The target is a FecR protein domain-containing protein from Flavobacteriaceae, shown here as what may be a single domain. Its binding site spans a set of strands, a helical stretch near the C-terminus and the adjoining loops.

Target sequence: MNKNIVILCLILCTACSKTMEINTNANFEAVVLPDGSQVYLNHDSTISYEEHFDPRTVSLSGEAFFIVVSDTSDFTVTTKHGTVKVLGTEFNVKTTSKQLAVDVKQGLVALKTEYETSKVKKGIKAIYKDGEQAVQHIKSNREYRKWIRSLKKEFRTLGNEVKPILNEIGSELEKAGEKIGNEFKN

The starting design is a 64-residue minibinder with three helices: QSEEDERSRRQALEAIRQFVEEAAKAGPDGRKRLIAQLREAAREFQGNRVKRRIYIAALMEYSQ

Modelled complex:
């Protein structure tokens, strides 16, 4: 056995960040990133990132909605057709074989394609079509809202399974003492 | 549902029970502390789909 190859492999493994990957297939998924940012994933989507998460970078195929924690360092979404950079923004990214679309709910986004870098502000959807040099900017149609509503309904149903536990504890604390402001309700 | 999935479910629910108990002791900061603990749990168990989804569901309930 070549000891130099074994030593090099061990060094590389200890220096490498673990790659995290989530593929949704026919499901919706939600992810909390290491910086506390949240991602909702539509079906037929894959997100990956390095566990160390420095720089704050994800690779995306398909469609995701990002809720990015504000920070002085960039948060980058890398896709086949370009990159999307933000500091603290709520936005949707959708990729297909032919397009990259960024729809900004809150904040400001820098969209970089092969041909240009565009700033995309709140309420604007930017569309890059493969083979076209210019990025099209239109008023947001909020197309992402429908599938996010479905995702939230699914997670709310799962959350209803957790509620009895939370309400049980809240009820026991109420019996032991006075009500103090807000309570866990069900 | 597999035995492993059921164990993961029970572990997540027990952890949430503990987070709520700690939040109740934290007074005015209890809601903020619970949210932080749920986020941390979702990150820590990212590779466990059952736990991740339960923690995120609880987080969605309390982040509003």
């Amino acid at each position: 056995m070549n000891k130099n190859i074994v030593i090099l492999c061990l060094i590389l493994c200890t220096a490498c960040s673990k790659t995290m990957e989530i593929n949704t297939n026919a499901n919706f998924e939600a992810v909390v990133l290491p910086d506390g940012s949240q991602v909702y994933l539509n079906h037929d989507s894959t997100i990956s990132y390095e566990e160390h998460f420095d720089p704050r970078t994800v690779s995306l195929s398909g469609e995701a909605f990002f809720i990015v924690v504000s920070d002085t360092s960039d948060f980058t979404v890398t896709t086949k057709h370009g990159t999307v950079k933000v500091l603290g923004t709520e936005f949707n990214v959708k990729t297909t074989s032919k397009q990259l679309a960024v729809d900004v709910k809150q904040g400001l986004v820098a969209l970089k394609t092969e041909y240009e870098t565009s700033k995309v502000k709140k309420g604007i959807k930017a569309i890059y079509k493969d083979g076209e040099q210019a990025v099209q900017h239109i008023k947001s149609n909020r197309e992402y809202r429908k599938w996010i509503r479905s995702l939230k309904k699914e997670f709310r149903t799962l959350g209803n399974e957790v509620k009895p536990i939370l309400n049980e504890i809240g009820s026991e604390l109420e019996k032991a003492g006075e009500k103090i402001g807000n309570e866990f309700k069900n | 549902q597999s035995e492993e999935d059921e164990r993961s479910r029970r572990q997540a629910l027990e952890a949430i029970r503990q987070f709520v108990e700690e939040a109740a002791k934290a007074g005015p900061d209890g809601r903020k502390r619970l949210i932080a603990q749920l986020r941390e749990a979702a990150r820590e168990f990212q590779g466990n789909r059952v736990k991740r989804r339960i923690y995120i569901a609880a987080l969605m309930e309390y982040s509003q």

All structures and outcomes here are computed by structure prediction, not measured. Each candidate mutates the current lead, initially the starting design, and is compared with it.

## Candidate 1: R52T

Binder R52, in helix 3, forms a salt bridge with target E29 and a hydrogen bond to the backbone of target A30. What does R52T do?

The candidate ranks worse and is dropped. T52 only grazes A30, probably because threonine lacks both the reach and the charge for those bonds.

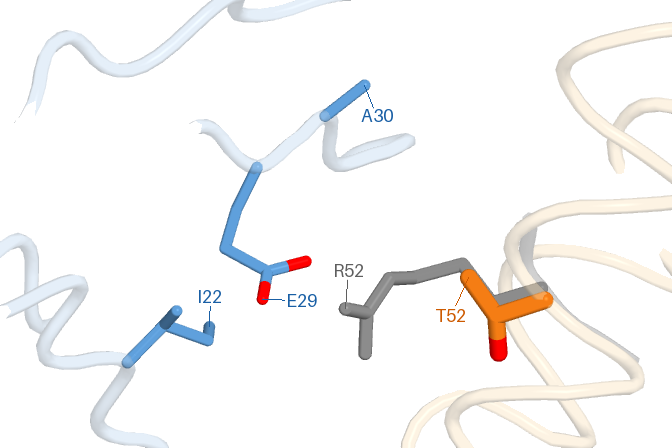
R52T near target I22, E29 and A30, with the old side chain gray, the new one orange and target residues blue. Here and below, any dashes link polar atoms that lie close in one sampled model; the text goes by what most predictions agree on, which may be fewer bonds.

## Candidate 2: I54Y

Binder I54, in helix 3, makes only glancing contact with target L158 and V162. How does I54Y fare?

It is predicted to bind more tightly and becomes the current lead. Y54 packs against target L158 and E161 and hydrogen-bonds to E161. The ring seems to span a gap, bringing its hydroxyl to an acidic partner.

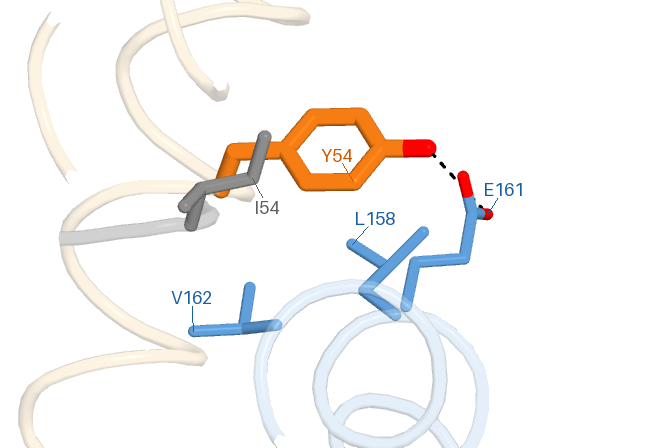
I54Y with target L158, E161 and V162.

## Candidate 3: E21Q

Binder E21, in helix 1, rests against target I169. What follows when E21Q removes its charge?

The ranking hardly moves, and E21 stays. Q21 has no stable target contact, suggesting that neither the charge nor the contact contributes much.

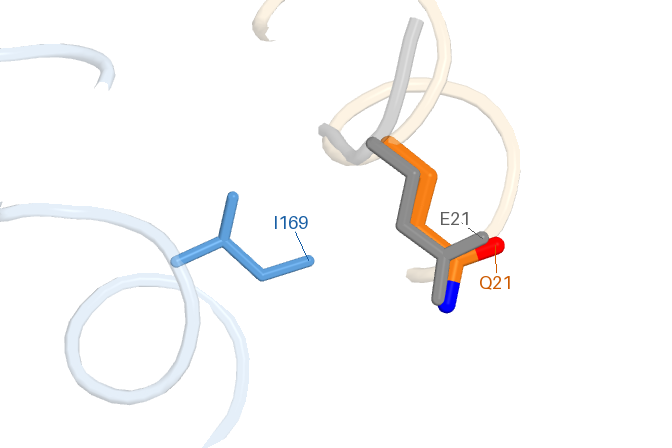
E21Q beside target I169.

## Candidate 4: A23P/I56L/M60E

Binder A23, in helix 1, brushes target L173. In helix 3, I56 packs against target A30, V31, V32 and F155, and M60 against target Y40 and F155. What comes of A23P/I56L/M60E?

Computed binding goes down sharply, and all three are discarded. P23 has no lasting contact, L56 loses V31, and E60 trades aromatic packing for a salt bridge with target K152. Proline may distort the helix, and glutamate may suit the aromatic patch poorly, but the effects cannot be separated.

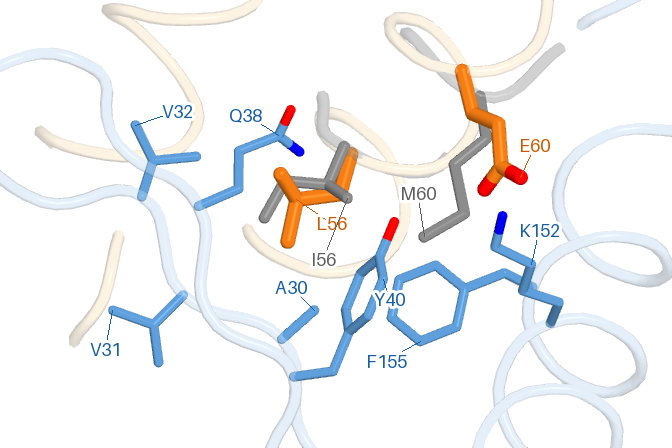
I56L and M60E with target A30, V31, V32, Y40, K152 and F155.

## Candidate 5: I56W

Binder I56 lies between target strand residues A30, V31 and V32 and helix residue F155. How does the larger side chain of I56W fare there?

It is inferior by the score, so I56 remains. W56 keeps those partners, adds target Q38 and Y40, and hydrogen-bonds to the A30 backbone. However, binder R52 loses its own bond to that backbone, and binder A42 and A58 lose packing. The bulky ring may displace its neighbors.

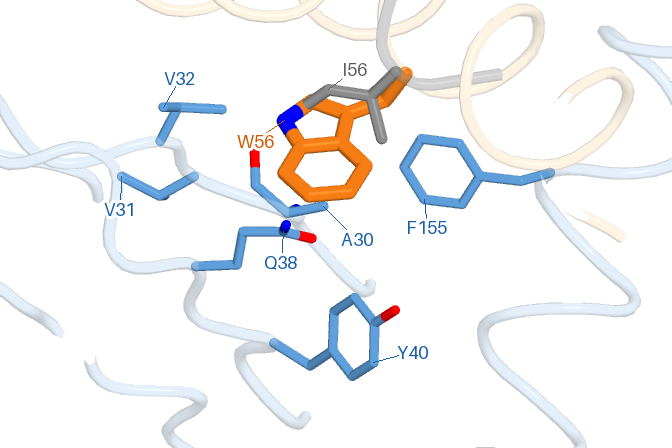
I56W among target A30, V31, V32, Q38, Y40 and F155.

## Candidate 6: R31M

Binder R31, in helix 2, leans on target F184. What is the effect of R31M?

Computed binding is about the same, and the mutation is not kept. M31 finds no regular partner, so the F184 contact appears dispensable.

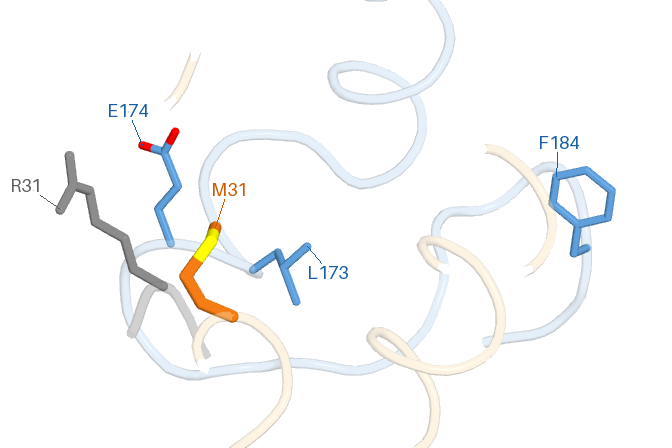
R31M near target L173, E174 and F184.

## Candidate 7: I16V/R39W/E61D

Binder I16, in helix 1, packs against target V162, while R39, in helix 2, skims target V32 and Q38. Binder E61, in helix 3, lies against target K163 and L166, forming a salt bridge with K163. How does I16V/R39W/E61D rank?

It ranks worse and is set aside. V16 contacts target I165 instead, W39 packs on V32, and the shorter D61 scarcely reaches K163 or L166. Binder E21 and A42 also lose packing, and no single mutation can be blamed.

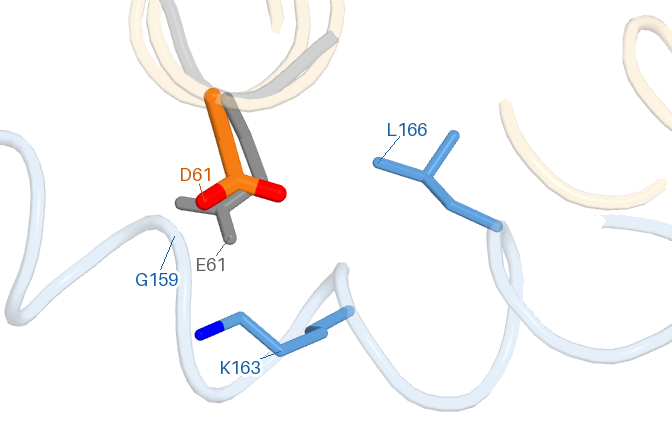
E61D with target G159, K163 and L166.

## Candidate 8: R53Y

Binder R53, in helix 3, forms salt bridges with target E29 and E154, hydrogen-bonds to the target F28 backbone and packs against target F155. What happens with R53Y?

The candidate is predicted to bind more weakly, so R53 stays. Y53 packs against target E29, F155 and L158 and hydrogen-bonds to E29 and the A30 backbone. These neutral contacts apparently cannot replace a positive charge between two acids.

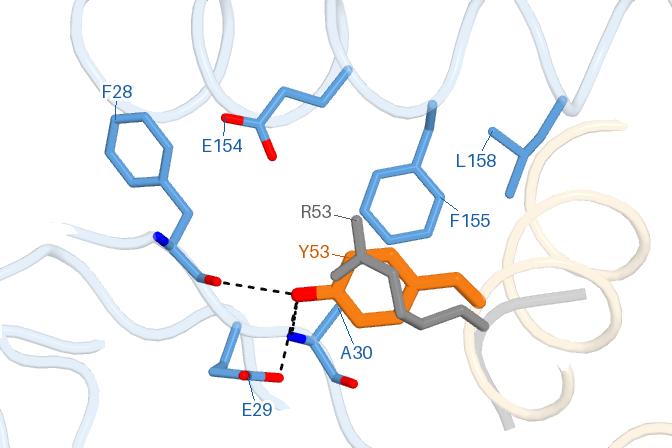
R53Y with target F28, E29, A30, E154, F155 and L158.

## Candidate 9: A24M/Q46K/R49F

Binder A24, in helix 1, lightly touches target I169 and L173. Binder loop residue Q46 hydrogen-bonds to target Y49 and the V32 backbone, and binder R49, in helix 3, forms a salt bridge with target E29. Where does A24M/Q46K/R49F land?

It is inferior by the score and goes no further. M24 packs against target I169 and E172, but K46 has no settled contact and F49 hardly meets E29. Binder R52 also loses its backbone bond to target A30. The combined polar losses may outweigh the new packing.

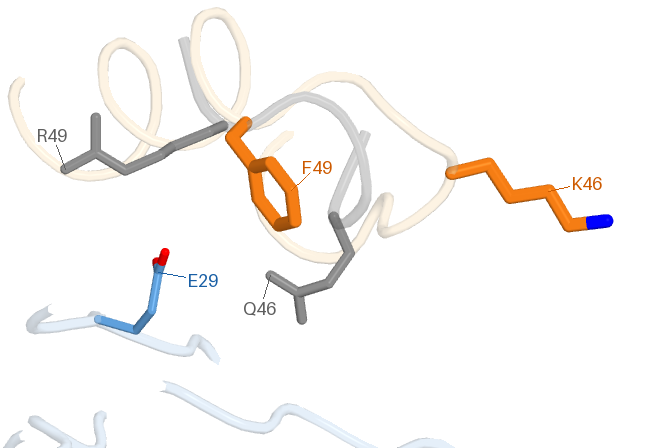
Q46K and R49F near target E29, with the old binder laid onto the new pose.

## Candidate 10: R17Q

Binder R17, in helix 1, packs against target I165 and forms a salt bridge with target E168. What does R17Q change?

The ranking is essentially level, and R17 is retained. Q17 keeps the packing and hydrogen-bonds to E168, so a neutral polar side chain seems sufficient.

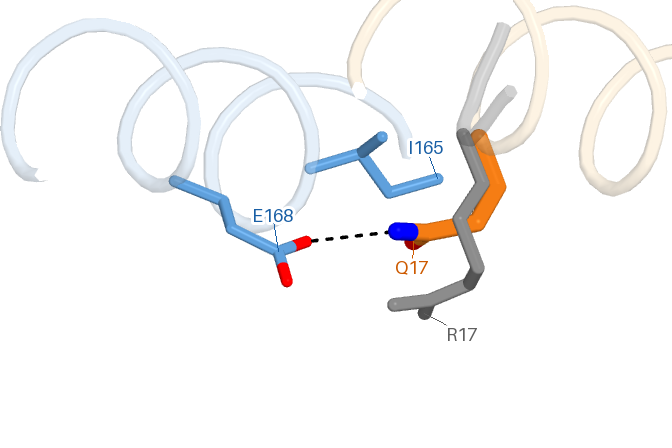
R17Q with target I165 and E168.

## Candidate 11: A24I/R43N/Q46V

Binder A24 just reaches target I169 and L173, and R43, in helix 2, packs against target V32, L33 and P34. Binder Q46 hydrogen-bonds to target Y49 and the V32 backbone. What comes of A24I/R43N/Q46V?

Computed binding goes up, and this becomes the current lead. I24 packs against target L166, I169, L173 and I180, and V46 against target I22. N43 keeps the arginine's partners and supplies the V32 backbone bond that Q46 gave up. Added hydrophobic packing with that bond preserved is a plausible explanation, though the credit cannot be divided.

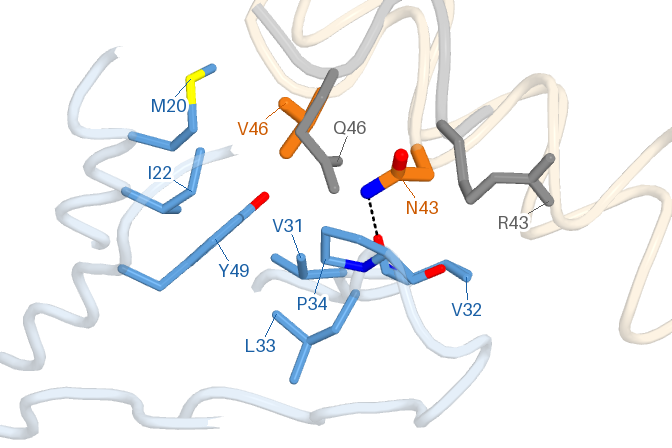
R43N and Q46V with target M20, I22, V32, L33, P34 and Y49.

## Candidate 12: I24F

Binder I24 now sits against target L166, I169, L173 and I180. What does an aromatic ring do in I24F?

The two designs rank about equally, so I24 stays. F24 adds target G170 and F184 and a backbone-to-backbone hydrogen bond with target G181. The contacts do not explain why this brings no gain.

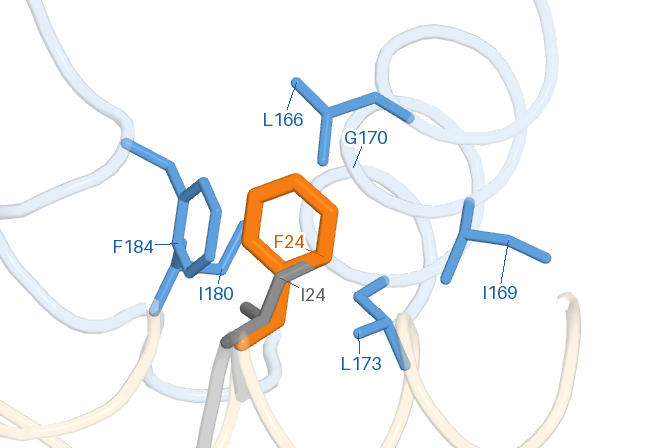
I24F among target L166, I169, G170, L173, I180 and F184.

## Candidate 13: R53V

Binder R53 still bridges target E29 and E154, bonds to the F28 backbone and packs against F155. How does the small, nonpolar substitution R53V fare?

It is expected to hurt binding and is rejected. V53 packs against target F155 and L158 but makes no polar bonds, and binder N43 loses its hold on target V32. As with tyrosine, losing the salt bridges is the likely cost.

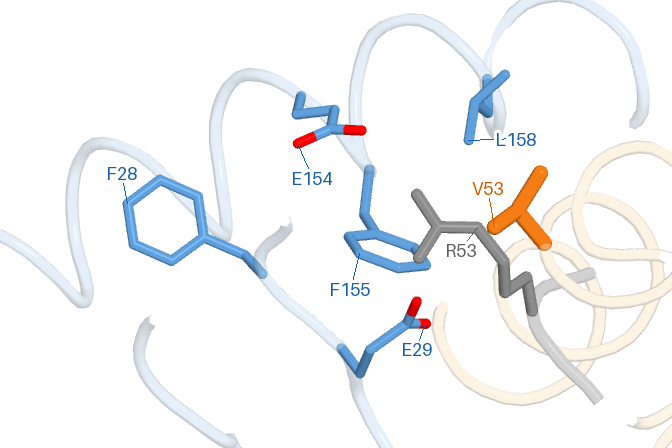
R53V with target F28, E29, E154, F155 and L158.

## Candidate 14: A58V

Binder A58, in helix 3, packs against target V162. What is the result of A58V?

Computed binding is practically unchanged, and alanine stays. V58 meets the same V162, so the extra bulk seems tolerated without finding another partner.

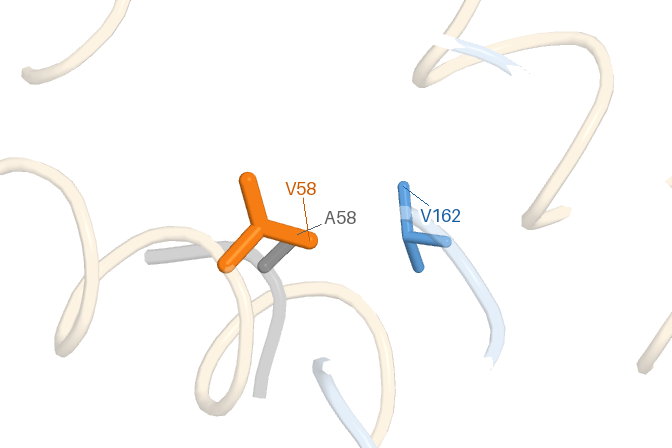
A58V against target V162.

## Candidate 15: E61R

Binder E61 lies against target K163 and forms a salt bridge with it. What happens when E61R reverses the charge?

The candidate ranks about the same and is not adopted. The binder shifts, and R61 packs against target L166 and hydrogen-bonds to target N167. The salt bridge thus appears replaceable, at least when the binder can reposition.

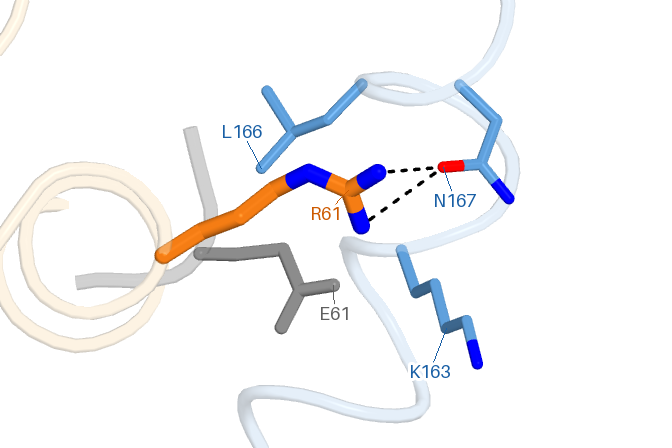
E61R with target K163, L166 and N167, the old binder laid onto the new pose.

## Candidate 16: Y62L

Binder Y62, near the end of helix 3, packs against target V162 and hydrogen-bonds to its backbone. How does Y62L compare?

It is superior by the score and becomes the current lead. L62 packs against target L166 as the binder moves. Binder I35, R53 and L59 gain packing on target F184, E154 and V32, respectively, while binder I16, R39 and A42 lose contacts. The smaller side chain may allow a better overall fit.

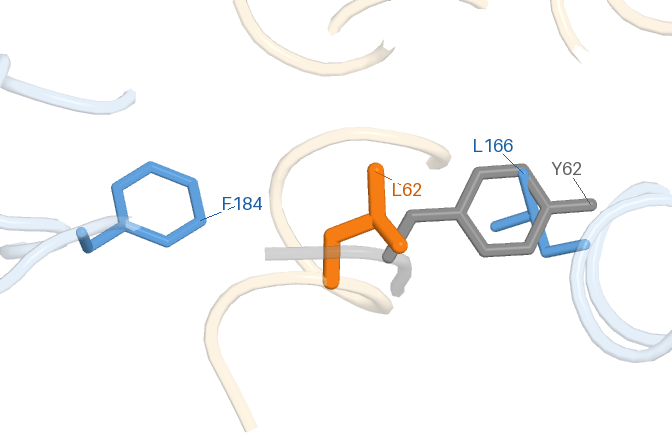
Y62L with target L166 and F184, the old binder laid onto the new pose.

## Candidate 17: R31A

In the current lead, binder R31 rests against target I180 and E183. What follows when R31A shortens it?

Computed binding holds steady, and R31 is kept. A31 touches the same two residues. Together with R31M, this suggests that the position needs neither a long side chain nor a charge.

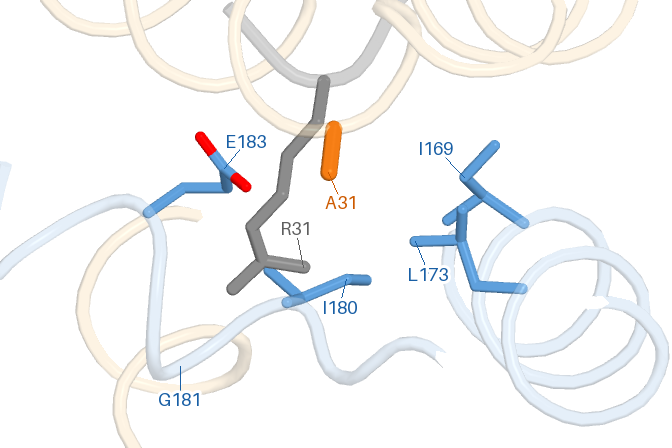
R31A near target I169, L173, I180, G181 and E183.

## The final design

The best design is candidate 16, carrying A24I/R43N/Q46V/I54Y/Y62L. It ranks far better than the start, and its interface is predicted with confidence.

Final sequence: QSEEDERSRRQALEAIRQFVEEAIKAGPDGRKRLIAQLREAANEFVGNRVKRRYYIAALMELSQ

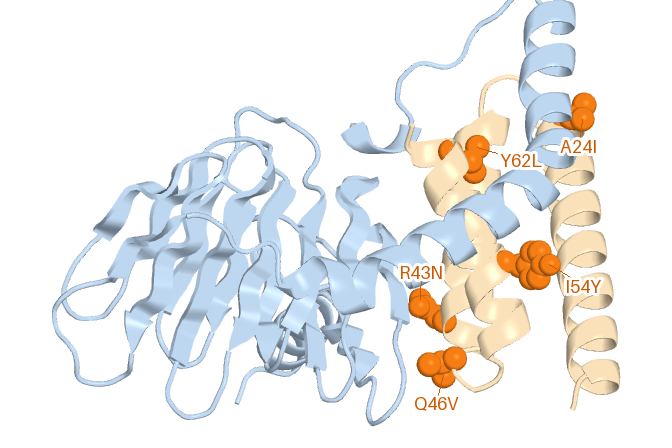
The final complex, with the target pale blue, the binder pale orange and side chains that differ from the start as orange spheres.

The predictions favor a binder whose helix 3 joins the target's strands to its helical region. Arginines at binder positions 52 and 53 serve target E29, E154 and the nearby backbone, and every neutral replacement tried ranks worse. Around target F155, the favored arrangement keeps the medium-sized hydrophobic side chains I56 and M60, while binder Y54 offers packing and a hydroxyl to target L158 and E161.

Along target I165, L166 and I169, the predictions favor aliphatic packing from binder V20, I24 and L62, although I24 is supported only together with N43 and V46, and phenylalanine does as well there. Binder positions 17, 21, 31, 58 and 61 each tolerate the single substitutions tried.

The changes to avoid are removing the charge at binder 52 or 53 and placing tryptophan at 56. Proline at 23 and glutamate at 60 are also suspect, though tested only in combination. Extra contacts alone do not reliably raise computed binding, especially when neighbors lose theirs.